User: What chemical problem does this site on the DUF3558 domain-containing protein from Mycobacteriaceae pose for a binder?

Target: MLIRRLALGYAVVVLTACGSPISGVPVTSPLPTNSKGHTRITYEPCNEIPARVIAQQQLDSRPPEPNSINGAGVENYLCKYRAQSGYYLSVSASNYTLETDRQDATHWGYRDFEINGRKALSFYVSAPPRKDGCAIDVAASTGVYGVLVTDGLNGFAPYPDCLAAAQANIEAFMPYFPY

Starting minibinder: MDEKIRKEIIEVVKREVPEEVLEVIIWKVRENLYYLTVETNEGTEFYIVTRDPDNPEKPYTLQEAGPGSIDV

Backbone model:
Amino acid sequence: MLIRRLALGYAVVVLTACGSPISGVPVTSPLPTNSKGHTRITYEPCNEIPARVIAQQQLDSRPPEPNSINGAGVENYLCKYRAQSGYYLSVSASNYTLETDRQDATHWGYRDFEINGRKALSFYVSAPPRKDGCAIDVAASTGVYGVLVTDGLNGFAPYPDCLAAAQANIEAFMPYFPY
Amino acid sequence: MDEKIRKEIIEVVKREVPEEVLEVIIWKVRENLYYLTVETNEGTEFYIVTRDPDNPEKPYTLQEAGPGSIDV
């Protein structure tokens, strides 16, 4: 007998309807934007890529670790995974552009390219000349989506280097990034 | 870079990073914003440190970095 049929879900709640009138937003875009004109990010990096894809990439040696950096109209949501071989990969969703990435003084070694017809940018994030941290970012209508890869105890195995690991993984994840 | 701030950031890293910290490389991005490469016994990690000089009880916030994390 199942008396826990918790049908508590009626109602609820006074949330909502957030009172902000739409007329208070000066932006003409149909997507919601923040005070700096950036699109708000609704993508959840730990939840949008199916667990089977994470497992196929052998990125499941630890539970996913969510993180975020938000402030001053900037949104950057991250999910950190650890590969079975020991390297780390974070999936990120941000409301910047690839040109904003190129302006970051802590990145170096920029290369423009395309993945499946989408504009991409690769770069290193470790202090030069070190190549033990790298990223590949892909442009989308709502911002930039990508991967950050850092070495572990076995380097980037089974891949020969940081960008090879980043490339293989972003190719698996791109079907789950917004356009 | 201010050596007092450098020492304070290194102390935060050693306190908050659970792995054994072997080296901390600090890169000042702008006033009160730092990008860190931290070598540990388990691999290399990247962090953002935000300094809040108006909050003496928590003057630094350490946050793991990802692609585009400092792109502001």

Advisor: The site mixes nonpolar side chains on strands with loops bearing both acidic and basic groups. A binder has to cover the greasy surface without burying charges that lack a partner. All structures and outcomes here are computed, so the rankings reflect prediction rather than measured binding.

User: How does the mutant with T37I, G43N and S69Q fare?

Advisor: Binder T37 is on strand 2, G43 on strand 3 and S69 in the C-terminal loop. Their contacts are unknown because the start has no reliable placement on the target. The mutant comes out behind in the prediction, and its placement is uncertain too.

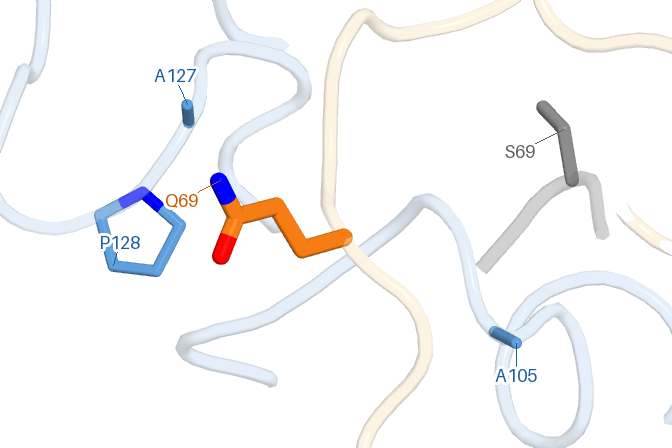
S69Q near target A105, A127 and P128 (blue), with the old side chain gray, the new one orange and the old binder overlaid on the new pose. These views use one predicted model apiece and draw its polar contacts as dashes; the discussion ignores those that don't recur across predictions.

User: What about N41F, E42K and G68D?

Advisor: These loop changes add an aromatic ring, reverse a charge and replace a flexible glycine with an acid. They give a predicted loss against the start, with no dependable contacts to explain it.

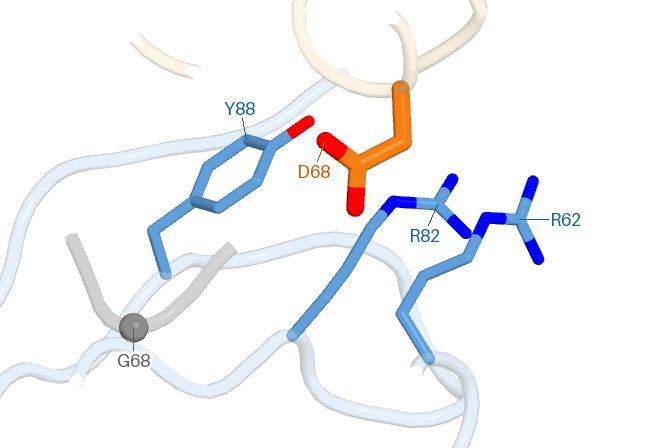
G68D near target R62, R82 and Y88, with the old binder overlaid on the new pose.

User: And E42D, E64K and A65S?

Advisor: A loop acid shortens, a strand 4 charge reverses and a loop alanine gains a hydroxyl. This mutant falls behind the start in the prediction, and how it docks is unresolved.

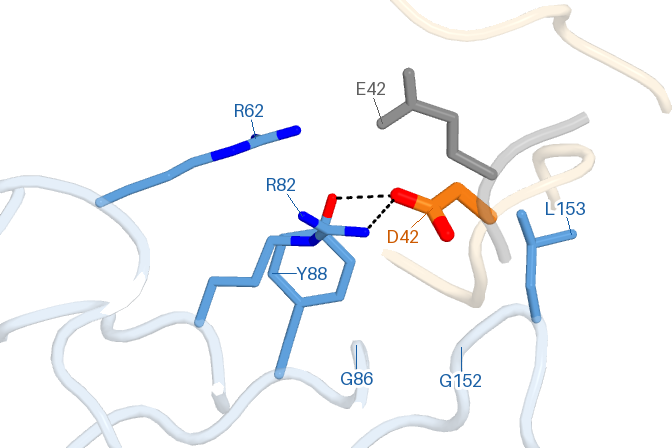
E42D with target R62, R82, Y88 and L153.

User: What happens with E42Y, G68V and D71Q?

Advisor: Two loop acids become neutral, and a glycine gains a branched side chain. The result is a predicted loss, again without a trustworthy structure to interpret.

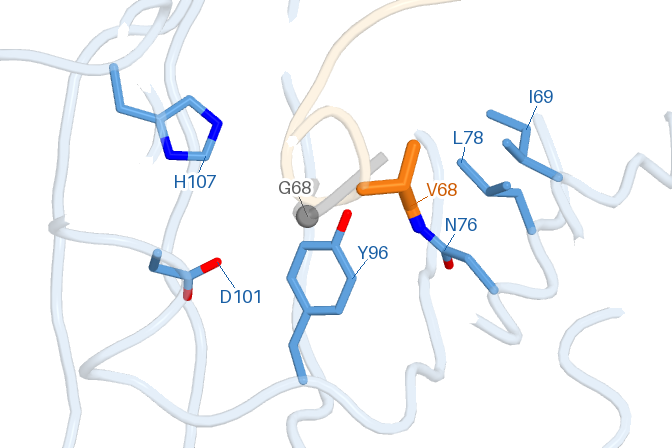
G68V with target I69, N76, L78 and Y96.

User: How about A65I, G66V and D71I?

Advisor: All three make the C-terminal loop greasier. The mutant comes out behind in the prediction and finds no clear position on the target, so the start remains the running best.

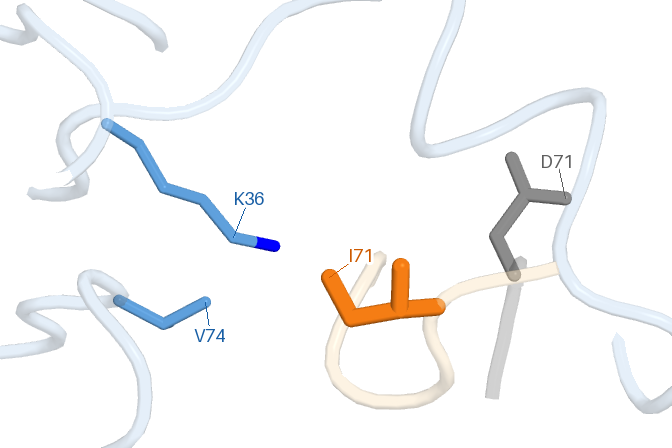
D71I near target K36 and V74, with the old binder overlaid on the new pose.

User: What do W27Q and S69I do?

Advisor: They replace a bulky strand 1 tryptophan and a small loop serine, neither with known contacts. This is a large predicted gain and becomes the running best. The binder now has a credible pose, with Q27 against target A127 and its I69 against target D104. Less bulk on the strand or more nonpolar surface in the loop may help it settle, but the effects cannot be separated.

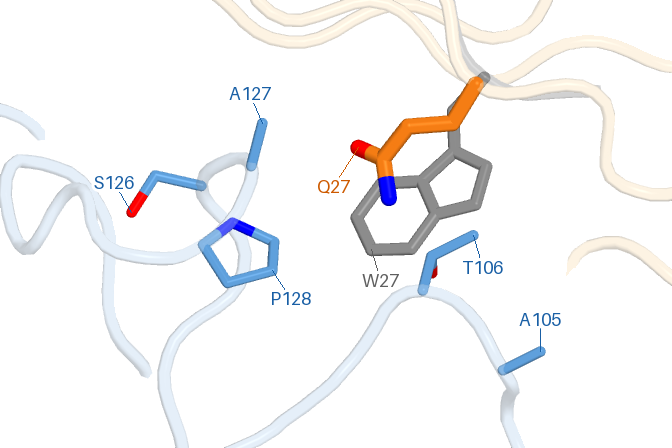
W27Q with target T106, S126, A127 and P128.

User: From there, what about E23S and F46V?

Advisor: Binder E23, on strand 1, forms a salt bridge with target R130, while F46, on strand 3, rests on target V125, S126, G133 and T150. The mutant comes out behind in the prediction. It docks differently, with S23 lacking a steady partner and V46 only grazing target D132. Losing either the charge pair or the packing could be responsible.

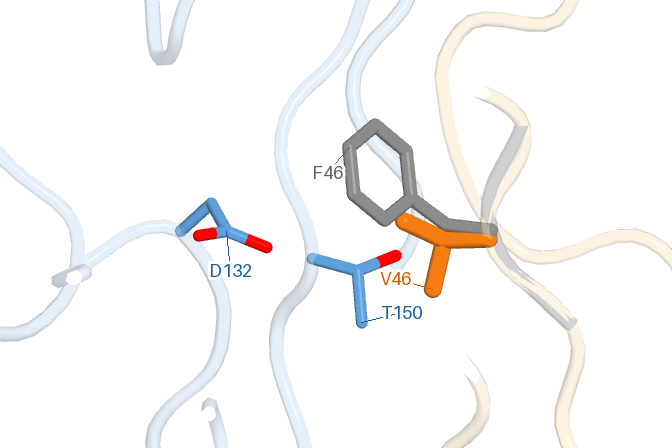
F46V near target D132 and T150, with the old binder overlaid on the new pose.

User: And F46L alone?

Advisor: This replaces the same ring, which lies against target V125, S126, G133 and T150. The mutant comes out far ahead in the prediction and is the new running best. L46 nestles against target V125, L148 and T150. Binder T37 now meets target S126, and binder E42 trades a hydrogen bond to target Y88 for a salt bridge with R82 and a backbone hydrogen bond with L153. Leucine probably fits this nonpolar patch better than a rigid ring, letting its neighbours settle.

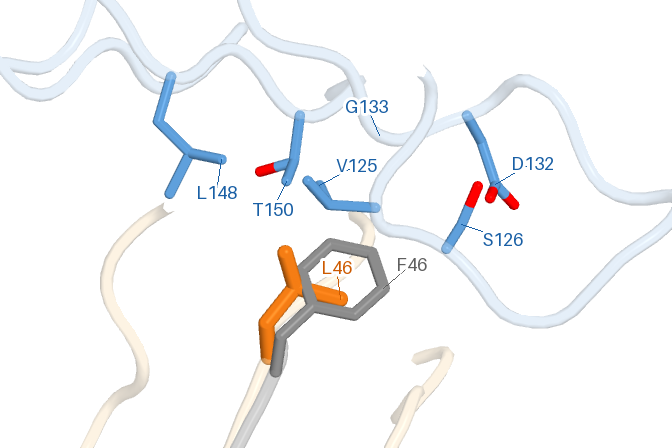
F46L with target V125, S126, L148 and T150.

User: What follows from E39K, G66L and D71L?

Advisor: Binder E39, on strand 2, pairs with target R130. In the loop, G66 skims target I69, N76, L78 and L148, and D71 brushes target A72. The result is a predicted gain, and all three changes join the running best.

L66 covers target N67, S68, I69 and L78, while L71 reaches target V74 and T100. K39 pairs with target D151, though it sits near the like charge of R130. Binder P67 gains a backbone hydrogen bond to target N76, while binder E42 loses its salt bridges. The added loop packing plausibly outweighs the costs, although no change is isolated.

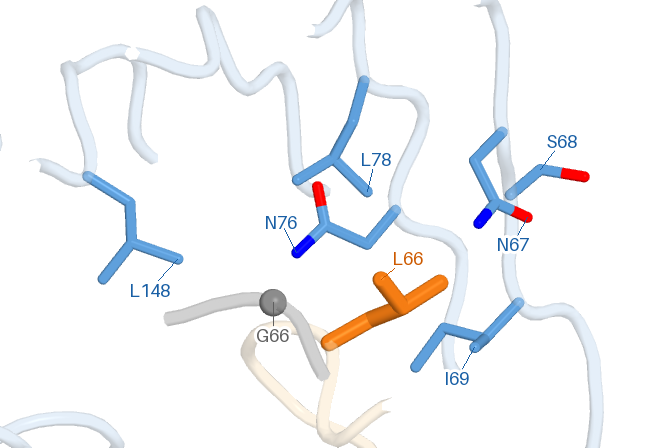
G66L with target N67, S68, I69 and L78.

User: How do Y35R and L46G compare?

Advisor: Binder Y35, on strand 2, lies against target T106 and V125 and hydrogen-bonds to the V125 backbone. L46 touches target V125 and T150. Replacing both brings a large predicted loss. The pose shifts, R35 bonds with target D104 and T106, and G46 makes no lasting contact. The new polar links apparently cannot replace the packing around target V125.

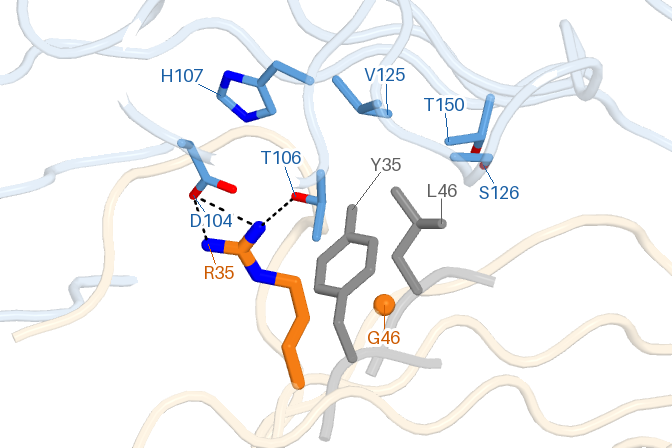
Y35R and L46G with target D104, T106, V125 and T150.

User: What about Q27I and P67H?

Advisor: Binder Q27 touches target A127, and loop residue P67 sits on target L78 and L148, its backbone bonded to N76. The prediction puts this mutant behind. I27 keeps the A127 contact, and H67 hydrogen-bonds to target S92 and D137, but the binder shifts and its L71 leaves target V74 and T100. Proline's rigidity may help hold the loop in place.

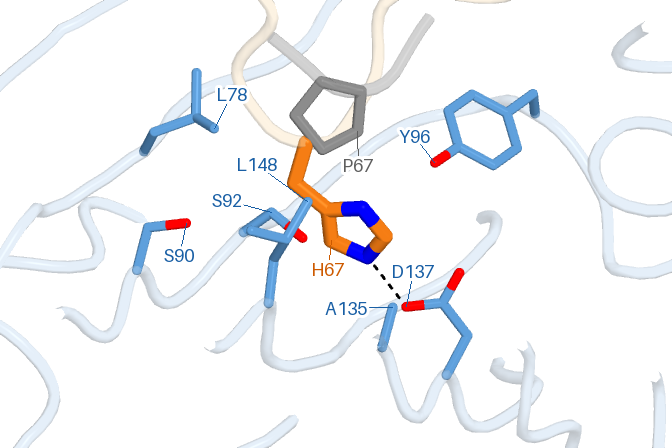
P67H with target L78, S92, D137 and L148.

User: And L66Y with L71P?

Advisor: Binder L66 spans target N67, S68, I69 and L78, and L71 contacts target V74 and T100. This pair is a predicted loss. In a shifted pose, Y66 retains only target L78, and P71 just brushes target D104. Leucines seem to follow this surface better than a broad ring and a backbone-constraining proline.

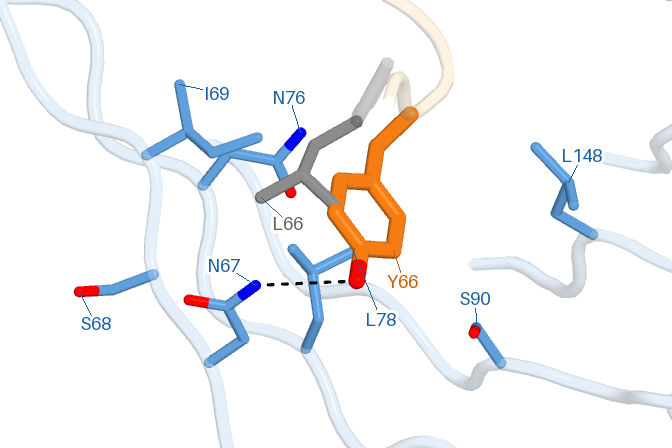
L66Y with target N67, S68, I69 and L78.

User: What do V29L, I69R and I70V do?

Advisor: Binder V29, on strand 1, grazes target T106. Binder I69 now rests on the target's own I69, and I70 on target D104. The mutant comes out behind in the prediction. L29 meets T106 more fully, and R69 reaches target N76 and Y96 and pairs with D101, but V70 makes only glancing contacts. Binder P67, L71 and V72 each lose an interaction, so the new salt bridge may come at the loop's expense.

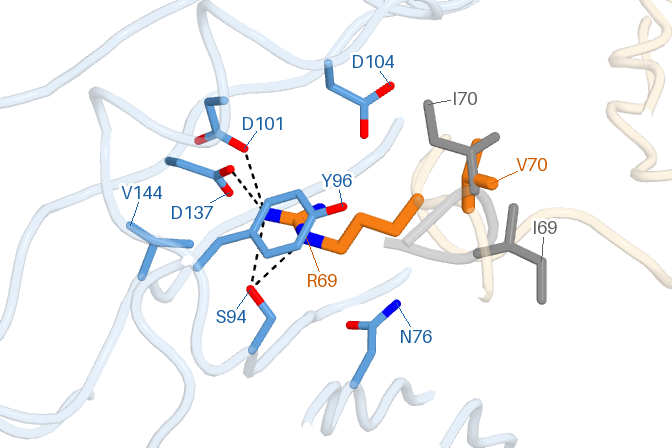
I69R and I70V with target N76, Y96, D101 and D104.

User: How about K39H and I70W?

Advisor: Binder K39 pairs with target D151 near R130, and I70 leans on target D104. The outcome is a predicted loss. H39 hydrogen-bonds to target R130, and W70 bonds to target D104 and touches T106. Losing the D151 salt bridge, or binder P67's contact with target L148, may matter, but the contacts do not clearly explain the result.

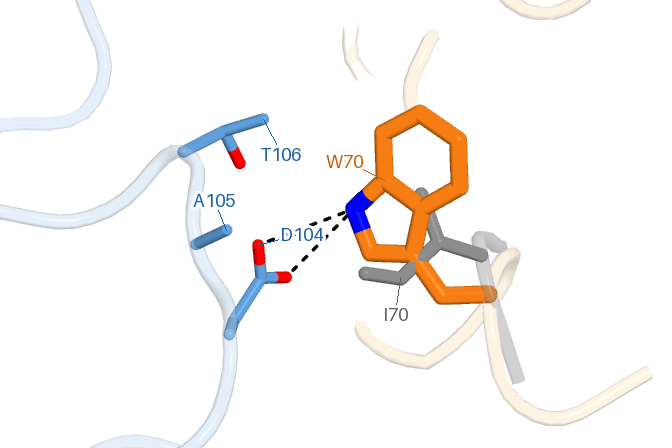
I70W with target D104, A105 and T106.

User: What happens with L46K and V72L?

Advisor: Binder L46 lies on target V125 and T150, and the terminal V72 on target I69, G71 and V74. This mutant comes out far behind in the prediction. K46 keeps leucine's partners and bonds with target S126 and D132, while L72 retains only G71. The pose shifts, breaking the salt bridge between binder E23 and target R130. A charge may be costly in this nonpolar patch, though the terminal change could contribute.

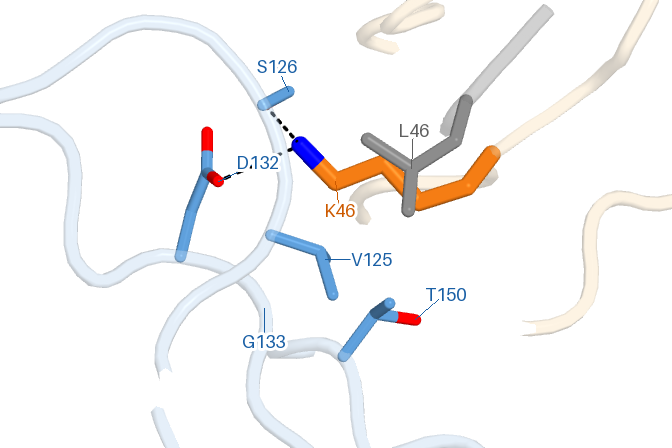
L46K with target V125, S126, D132 and T150.

User: Which design ranks best overall?

Advisor: The one carrying W27Q, E39K, F46L, G66L, S69I and D71L. It comes out far ahead of the start in the prediction, with a confidently modelled interface.

Its sequence: MDEKIRKEIIEVVKREVPEEVLEVIIQKVRENLYYLTVKTNEGTELYIVTRDPDNPEKPYTLQEALPGIILV

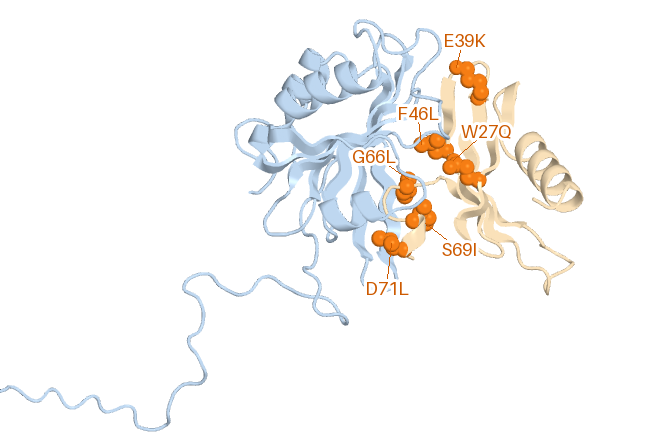
The whole final complex, with the target pale blue, the binder pale orange and side chains that differ from the start as orange spheres.

User: So what does this target want from a binder?

Advisor: The predictions favor a medium-sized nonpolar side chain at binder position 46, against target V125 and T150. Leucine there is the only change assessed alone, so the other preferences are less certain. Nearby, binder Y35 and T37 hydrogen-bond to the target backbone at V125 and A127, while I25 and Q27 cover A127.

In the binder's C-terminal loop, the predictions favor aliphatic side chains: L66, P67, I69, L71 and V72 spread over the surface around target I69, V74 and L78, with I70 against target D104. Polar pairs complete the interface, joining binder E23 to target R130, binder K39 and T44 to target D151, and binder E64 to target K80.

They disfavor mutants with glycine or a charge at position 46, those putting aromatic rings at 66, 67 or 70, and those that gain salt bridges at the expense of nonpolar packing.